Editing a minibinder against TrmO

The target was TrmO, a bacterial tRNA methyltransferase. Every structure and effect described here came from computer prediction, not measurement.

Target sequence: MDDRVFEIFPVGFVRKRRGNVKIEISKPFLEGLEGIEAFSQIIVLWWFDRNDSPDKRSILKVHPMGDKSNPLRGVFATRSPVRPNLLGLSVCRLLDIRGSVLKLDAIDAFDGTPVIDIKPCSTEEGEMIGKRLA

Starting design: SEEDEVLDKFDDFIDQLDYVARKGFFSSDTVDRMIYFLQDLADDASDPEFAKEIREIIKELQKIFGSKISDKERLKQLRKLLKKAKRVLRKFRQ

Computed backbone of the complex, before any changes:
Amino acid sequence: MDDRVFEIFPVGFVRKRRGNVKIEISKPFLEGLEGIEAFSQIIVLWWFDRNDSPDKRSILKVHPMGDKSNPLRGVFATRSPVRPNLLGLSVCRLLDIRGSVLKLDAIDAFDGTPVIDIKPCSTEEGEMIGKRLA
Amino acid sequence: SEEDEVLDKFDDFIDQLDYVARKGFFSSDTVDRMIYFLQDLADDASDPEFAKEIREIIKELQKIFGSKISDKERLKQLRKLLKKAKRVLRKFRQ
């Protein structure tokens, strides 16, 4: 069994105010934004910091939507915030960049949520990843 | 106080619900995040009547997103739920 532990840390934070959705990138990571303006869509990896407890991270099966009438599913067959590593994933339209701030159309994370990583994506890739309810 | 923190977190939920209702944002991640956040909050609430209200809101969310309804009807039901959630917050902040 591989028992290695890897460190992750926030590179920025979600900011939501008066309908404005932004990611504020922390100063040490600003150079990582170079060239991101070429993309209209980005993948944002963020942390379910509000679910971060040993009890919740040990759960491997959930009822979808927390509804006990739904059959149990393994957490890897869901996008549940209940999971061993608390990564969330969103496909966001990148509307504007000003210094350390990325303006987005929407993100399904709460205000103040830590951002772990950002990757560019194509429109087709973003459509496939982002569509789950239809 | 601890109960004030629970009420502040419930207010955070209200802000997220308002955002979803205004933007029409219906990803499965959004639904699961809201429901599991409220389940944790209901477990943390010391006032049993407040916990009961939170669990009723969870059931309404499950119904809204578990039903085959139009997006327009879903938004209408979410706006009604938003008004209910705001009334609940006012009741327990007094």

The 94-residue binder met the target mainly through its first two helices. Helix 1 and the following loop lay along the target's K16 and A106 to F110. Helix 2 ran past the target's W46, F48, M65 and G66, while binder D12, D29 and D40 formed salt bridges with target R50, R79 and K56, respectively. This design was the first lead, and each candidate was built on the current lead and compared with it.

1. The first candidate combined S28Y, T30Y, F37E and Q62N. S28 had grazed the target, T30 rested on target D108, F37 lay against target R50 and F110, and Q62 hydrogen-bonded to the backbone of target M65 and G66. Predicted affinity fell, and the edits were dropped. No reliable pose emerged to show which was responsible.

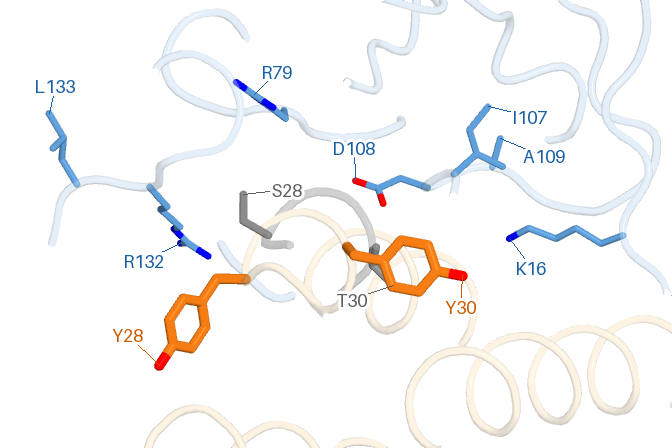
T30Y and S28Y near target R79, D108 and R132, with old side chains gray, new ones orange and target residues blue. Dashes in these pictures mark polar contacts in a single prediction; the discussion ignores those that don't recur across predictions.

2. Y19N and K23R both changed helix 1. Y19 had lain against target K16, V21 and A106 and hydrogen-bonded to the backbone of target I107, while K23 brushed target G19 and D105. Predicted affinity held level, so the current lead stayed. N19 made no lasting contact, but R23 reached target A106, perhaps compensating.

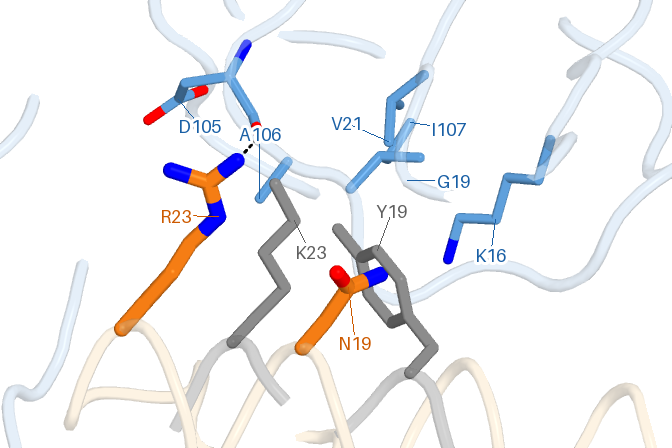
Y19N and K23R with target K16, V21 and A106.

3. Next came T30D and R33M in helix 2. T30 had touched target D108, and R33 lay across target W46, F48 and F110, hydrogen-bonded to target T113 and close to the like-charged target R50. The candidate was expected to bind about as well and was not kept. M33 fitted the aromatic patch without a positive charge, but D30 put an acid beside target D108, so the effects may have cancelled.

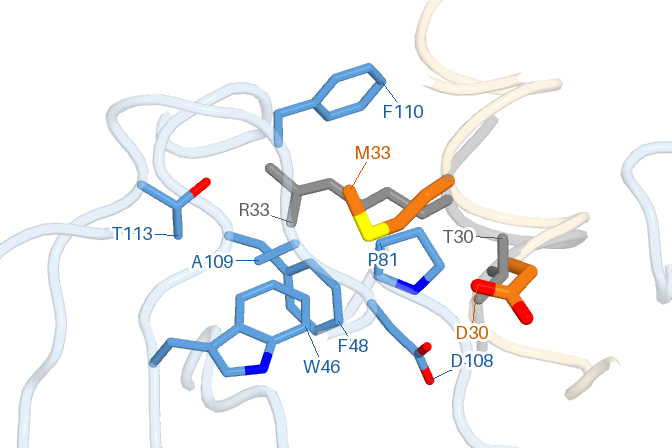
R33M and T30D with target W46, F48, D108 and F110.

4. This candidate carried Q16L, Y19F, R22N and F37I. Q16 had hydrogen-bonded to target K16 and touched target F110, Y19 sat on target A106, R22 skimmed target G19, and F37 met target R50 and F110. Predicted affinity barely moved, and the current lead remained. The pose shifted, with L16 on target D108, F19 on target D105 and A106, and I37 still on target F110. New contacts with target L133 may have offset the lost hydrogen bonds.

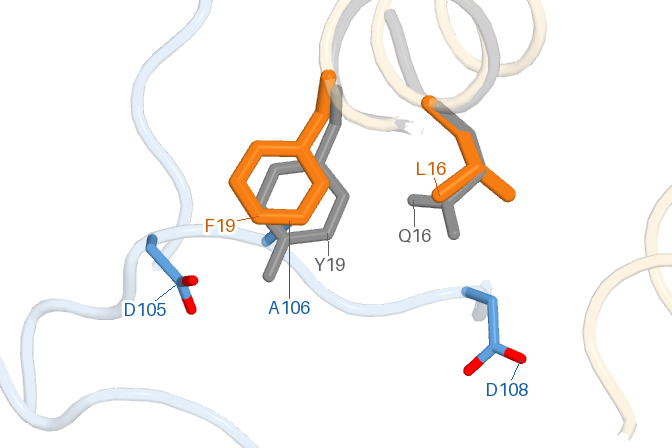
Y19F and Q16L near target D105, A106 and D108, with the old binder laid onto the new pose.

5. D12L removed the acid paired with target R50, and F65Y altered a helix 3 residue at the fringe of target M65. There was no real change in predicted affinity, and neither edit was kept. L12 settled against target F110, apparently a fair exchange for the salt bridge, while Y65 stayed peripheral.

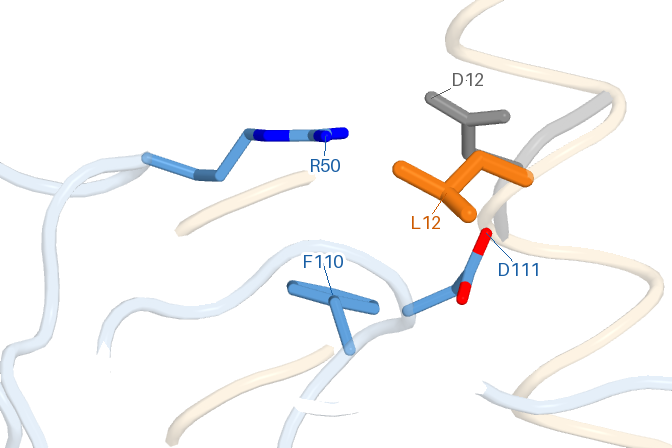
D12L with target R50, F110 and D111.

6. Y19I, S27Q, R33P and D40E came together. Y19 had covered target K16, V21 and A106, S27 hydrogen-bonded to target D108, R33 spanned the aromatic patch, and D40 paired with target K56. Predicted affinity stayed about the same, leaving the current lead in place. I19 still touched target K16 and A106, and E40 kept the salt bridge. P33 reached only target F48, and the contacts do not explain why proline, usually awkward in a helix, was tolerated.

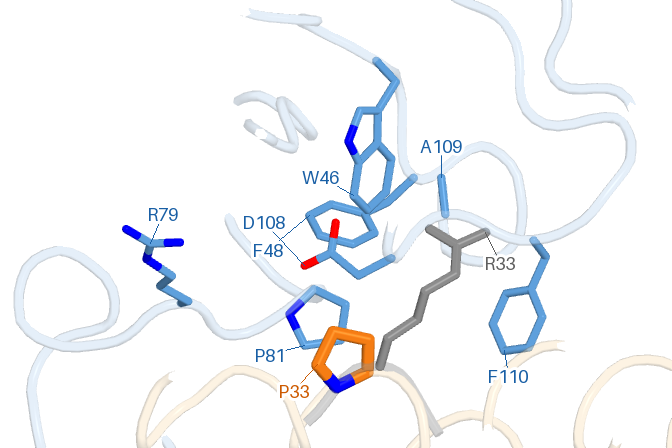
R33P with target W46, F48 and F110.

7. The edits were D12P, D32Y, I35N and Y36F. D12 had paired with target R50, D32 bonded to the backbone of target M65, and I35 leaned on that methionine. Y36 lay against target G66, P81 and V82, bonding to the backbone of target H63 and G66. The candidate was expected to be a weaker binder and was discarded. Its pose was uncertain, though a helical proline or a polar residue beside target M65 could plausibly have hurt.

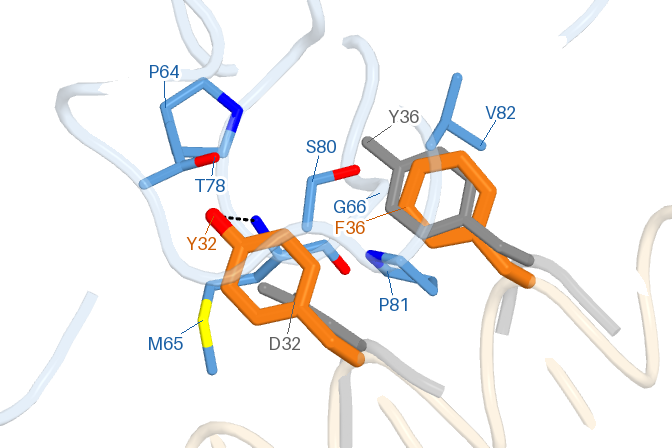
D32Y and Y36F with target M65, G66, P81 and V82.

8. Y19F returned alongside F26I, D29E and I35V. Y19 had bonded to the backbone of target I107, F26 grazed target L133, D29 paired with target R79, and I35 touched target M65. Predicted affinity was essentially unchanged, and nothing was carried forward. F19 lacked the hydrogen bond, E29 preserved the salt bridge, I26 settled on target L133, and V35 drew back from target M65. Small gains and losses probably balanced.

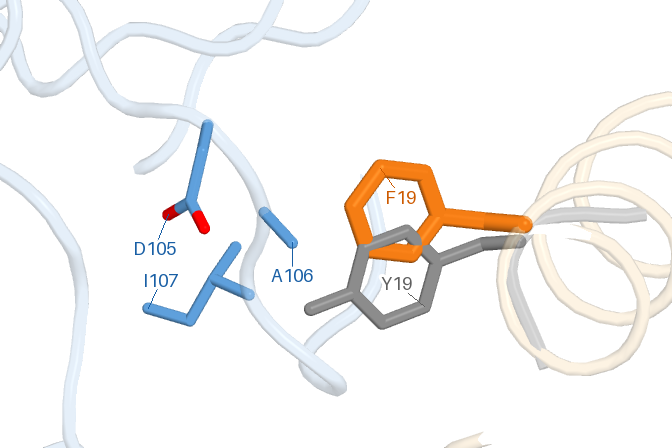
Y19F near target D105, A106 and I107, with the old binder laid onto the new pose.

9. F37V shrank the side chain lying on target R50 and F110, and F65K put a charge where the binder had brushed target M65. Predicted affinity dropped, so both were set aside. The binder could not be placed with confidence. Isoleucine had been tolerated at position 37, so valine may have been too small, or the lysine may have been the problem.

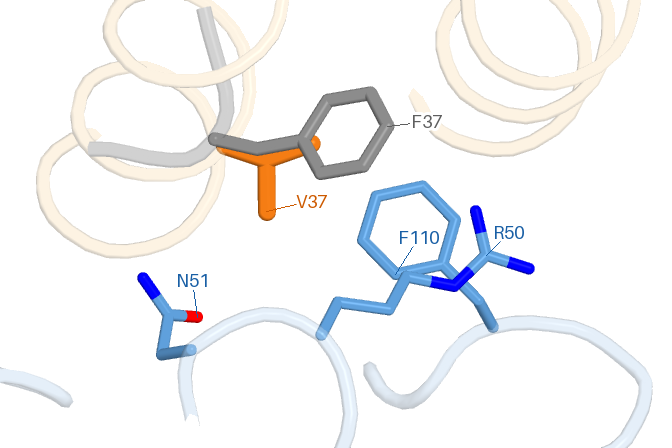
F37V with target R50, N51 and F110.

10. R33N and F37I replaced neighbors that had both touched target F110, with R33 also covering target W46 and F48. The candidate matched the current lead in predicted affinity without displacing it. N33 met target F48 and P81, and I37 kept the same partners as phenylalanine, suggesting that position 37 did not need a ring.

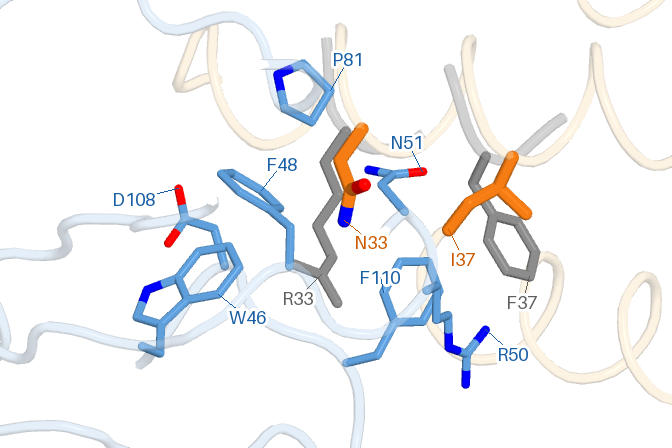
R33N and F37I with target F48, R50, P81 and F110.

11. This candidate held D12W, F13I, Y19D and F26Y. D12 had paired with target R50 and Y19 lay on target K16, V21 and A106, whereas F13 and F26 made little or no contact. Predicted affinity fell, and the current lead stood. Without a dependable pose, the loss could not be traced to any one edit.

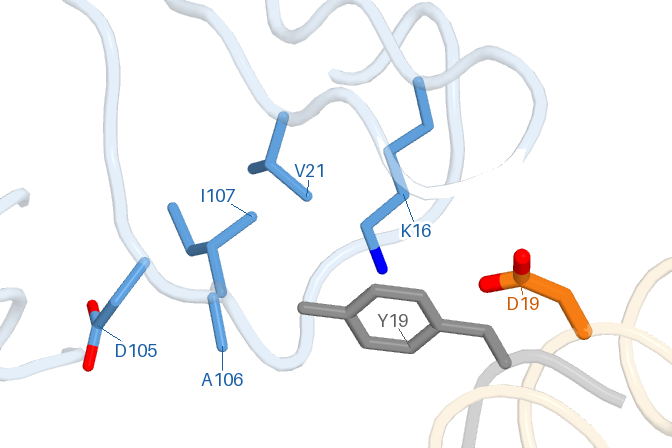
Y19D with target K16, V21, A106 and I107.

12. F13Y, F25L, R33E and Q39R were tried together. F13 had no regular partner, F25 rested on target A106 and D108, R33 crossed the aromatic patch, and Q39 bonded to the backbone of target G66. The result was expected to be a weaker binder and was not retained. No trustworthy pose formed, although an acid among aromatic rings and near target D108 was one possible cause.

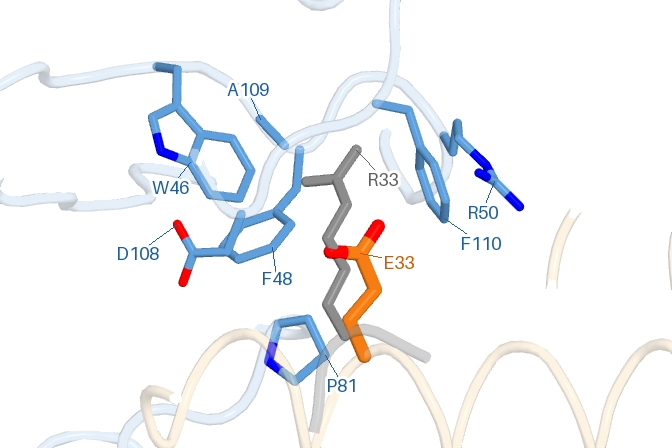
R33E with target W46, F48, D108 and F110.

13. Y19E and R33F replaced the tyrosine beside target K16 and the arginine over target W46, F48 and F110. Predicted affinity rose, and this became the current lead. E19 formed a salt bridge with target K16 while keeping the contact with target A106 and the bond to the backbone of target I107. F33 lay against target W46, F48, D108, A109 and F110. Both looked chemically well matched, but neither was tested alone, and methionine had touched the same residues as F33 without a net gain.

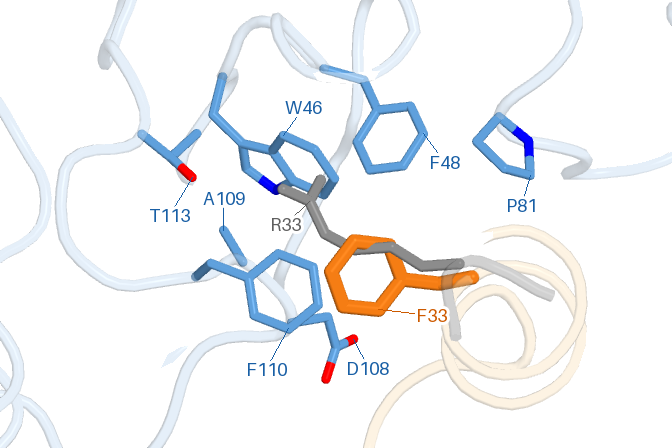
R33F with target W46, F48, A109 and F110.

14. Q16E and E19V changed the residues engaging target K16, Q16 through a hydrogen bond and E19 through a salt bridge. Predicted affinity declined, and both were dropped. E16 took over the salt bridge but sat near the acidic target D108, while V19 lost steady contact. The acid seemed better placed at position 19, where it also bonded to the target's backbone.

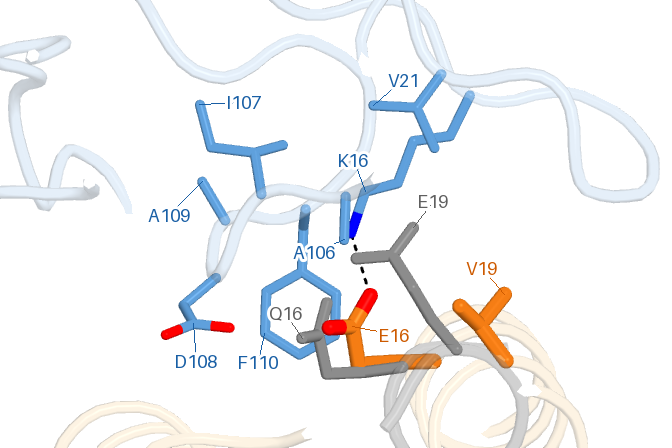
Q16E and E19V with target K16, I107 and D108.

15. Y36H came with L78F. Y36 had nestled among target V62, G66, P81 and V82 and bonded to the backbone of target H63, while L78 in helix 4 grazed target L133. This candidate was expected to be a weaker binder, so the current lead stayed. H36 still touched target V82 but turned toward target F48 and N51, hydrogen-bonding to the latter, and F78 found no partner. A smaller, more polar ring may have suited the largely nonpolar site less well.

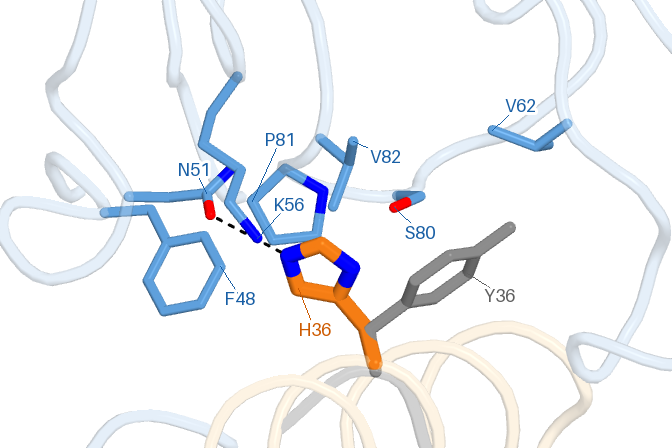
Y36H with target F48, N51, V62 and V82.

16. The edits were Q16L, F26L, D32E and Y36F. Q16 had hydrogen-bonded to target K16, while F26, D32 and Y36 bonded to the backbone of target K131, M65 and H63, respectively. Predicted affinity rose, and all were carried into the new lead. L16 lay on target D108 and F110, L26 on target L133, and F36 on target V82. The longer E32 kept its hydrogen bond and also rested against target P64 and M65. Added nonpolar contact probably helped, though the credit could not be divided.

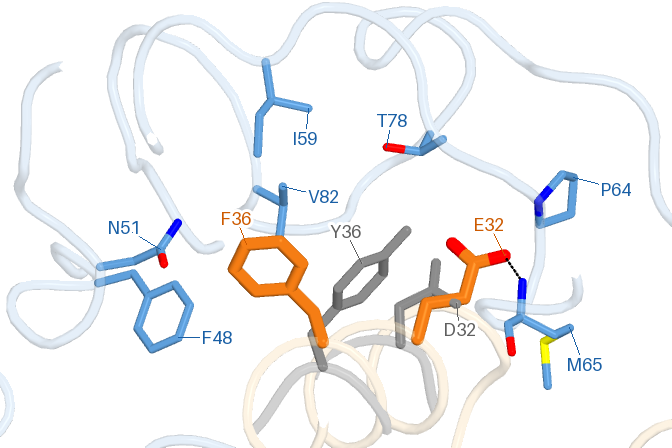
Y36F and D32E with target P64, M65 and V82.

17. E19M, L26P, I35V and Q39E followed. E19 had paired with target K16, L26 touched target L133, I35 touched target M65, and Q39 bonded to the backbone of target G66. Predicted affinity went down, and the candidate was set aside. M19 rested on target A106 and I107 without a salt bridge, V35 kept its partner, and P26 and E39 lost theirs. The combined losses likely explained the decline.

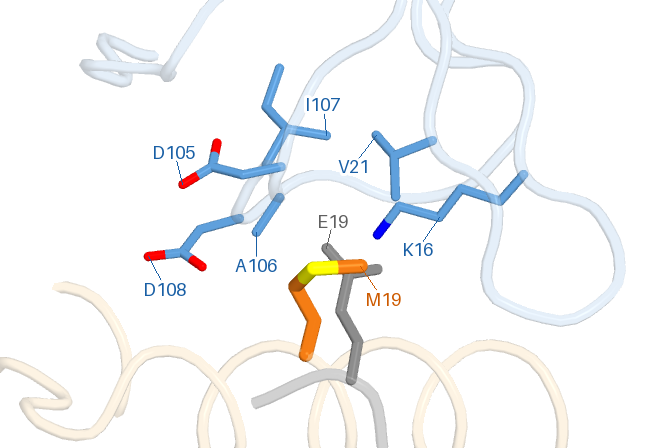
E19M with target K16, A106 and I107.

18. K23E was paired with F25M. K23 had touched target A106 and bonded to the backbone of target D105, and F25 sat among target A106, I107, D108 and R132. Predicted affinity rose sharply, making this the current lead. M25 kept the same neighbors, and binder D29 regained its salt bridge with target R79. E23 still touched target A106 but placed an acid near target D105. Flexible methionine may have fitted better, yet the contacts did not explain so large a gain.

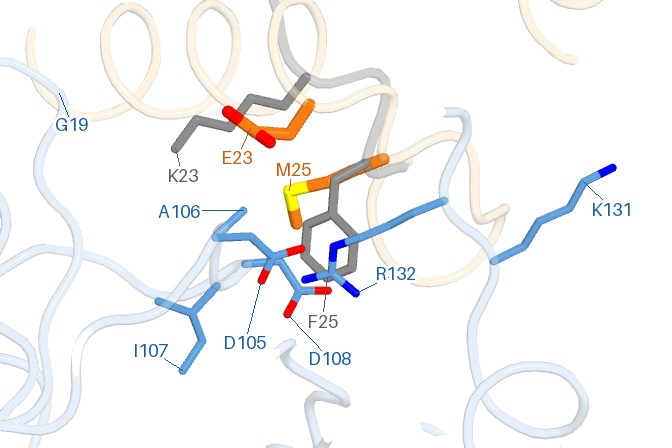
F25M and K23E with target D105, A106, D108 and R132.

19. This candidate combined L16M, F36S, D40Q and D71Y. L16 had lain on target D108 and F110, F36 sat among target V62, G66, S80 and V82, D40 paired with target K56, and D71 touched target L133. It was expected to be a much weaker binder and was discarded. M16 kept its partners and Y71 moved to target A134. S36 reached only target P81, and Q40 reduced the salt bridge to a hydrogen bond. Losing the ring and the charge pair were the likeliest causes.

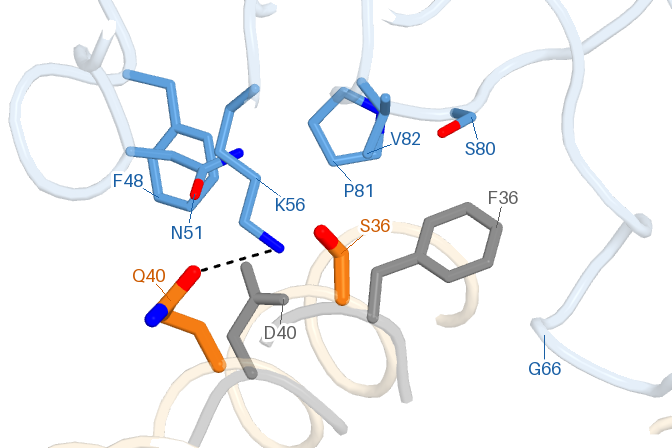
F36S and D40Q with target K56, G66, P81 and V82.

The best design overall was candidate 18, carrying Q16L, Y19E, K23E, F25M, F26L, D32E, R33F and Y36F. Its modelled interface was confident, and its predicted affinity was far above that of the starting design.

Final design: SEEDEVLDKFDDFIDLLDEVAREGMLSSDTVEFMIFFLQDLADDASDPEFAKEIREIIKELQKIFGSKISDKERLKQLRKLLKKAKRVLRKFRQ

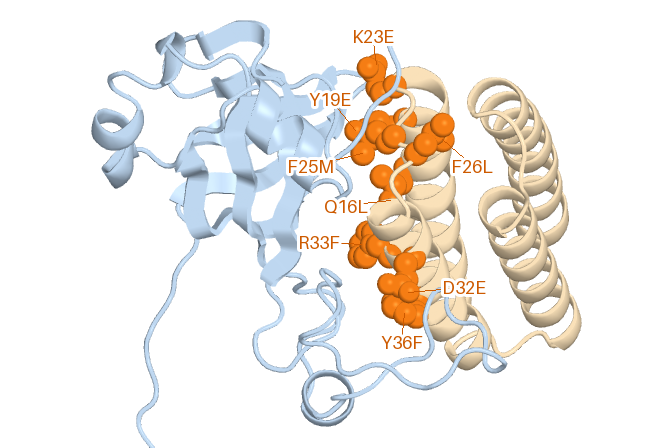
The whole final complex, with the target pale blue, the binder pale orange and side chains that differ from the start shown as orange spheres.

For this target, the predictions favored a nonpolar center. That meant phenylalanine at binder position 33 against target W46, F48 and F110, another at 36 beside target V62 and V82, and phenylalanine or isoleucine at 37. Leucine at 16, methionine at 25 and leucine at 26 extended the contact along the target's A106 to F110 stretch and onto its L133, while binder V31 and I35 covered target M65.

Around that center, the predictions favored acids facing the target's basic residues: binder E19 with target K16, D29 with target R79, D40 with target K56 and, more dispensably, D12 with target R50. Binder E32, Q39 and Q62 hydrogen-bonded to the backbone of the target's M65 and G66 loop. E23 belonged to the largest predicted gain, though its own role was unclear.

The predictions argued against small or polar side chains at binder position 36, acids at 16, 33 or 37, and giving up the glutamate at 19 once it was in place. Every candidate carried several edits, so these preferences remained inferences from combinations.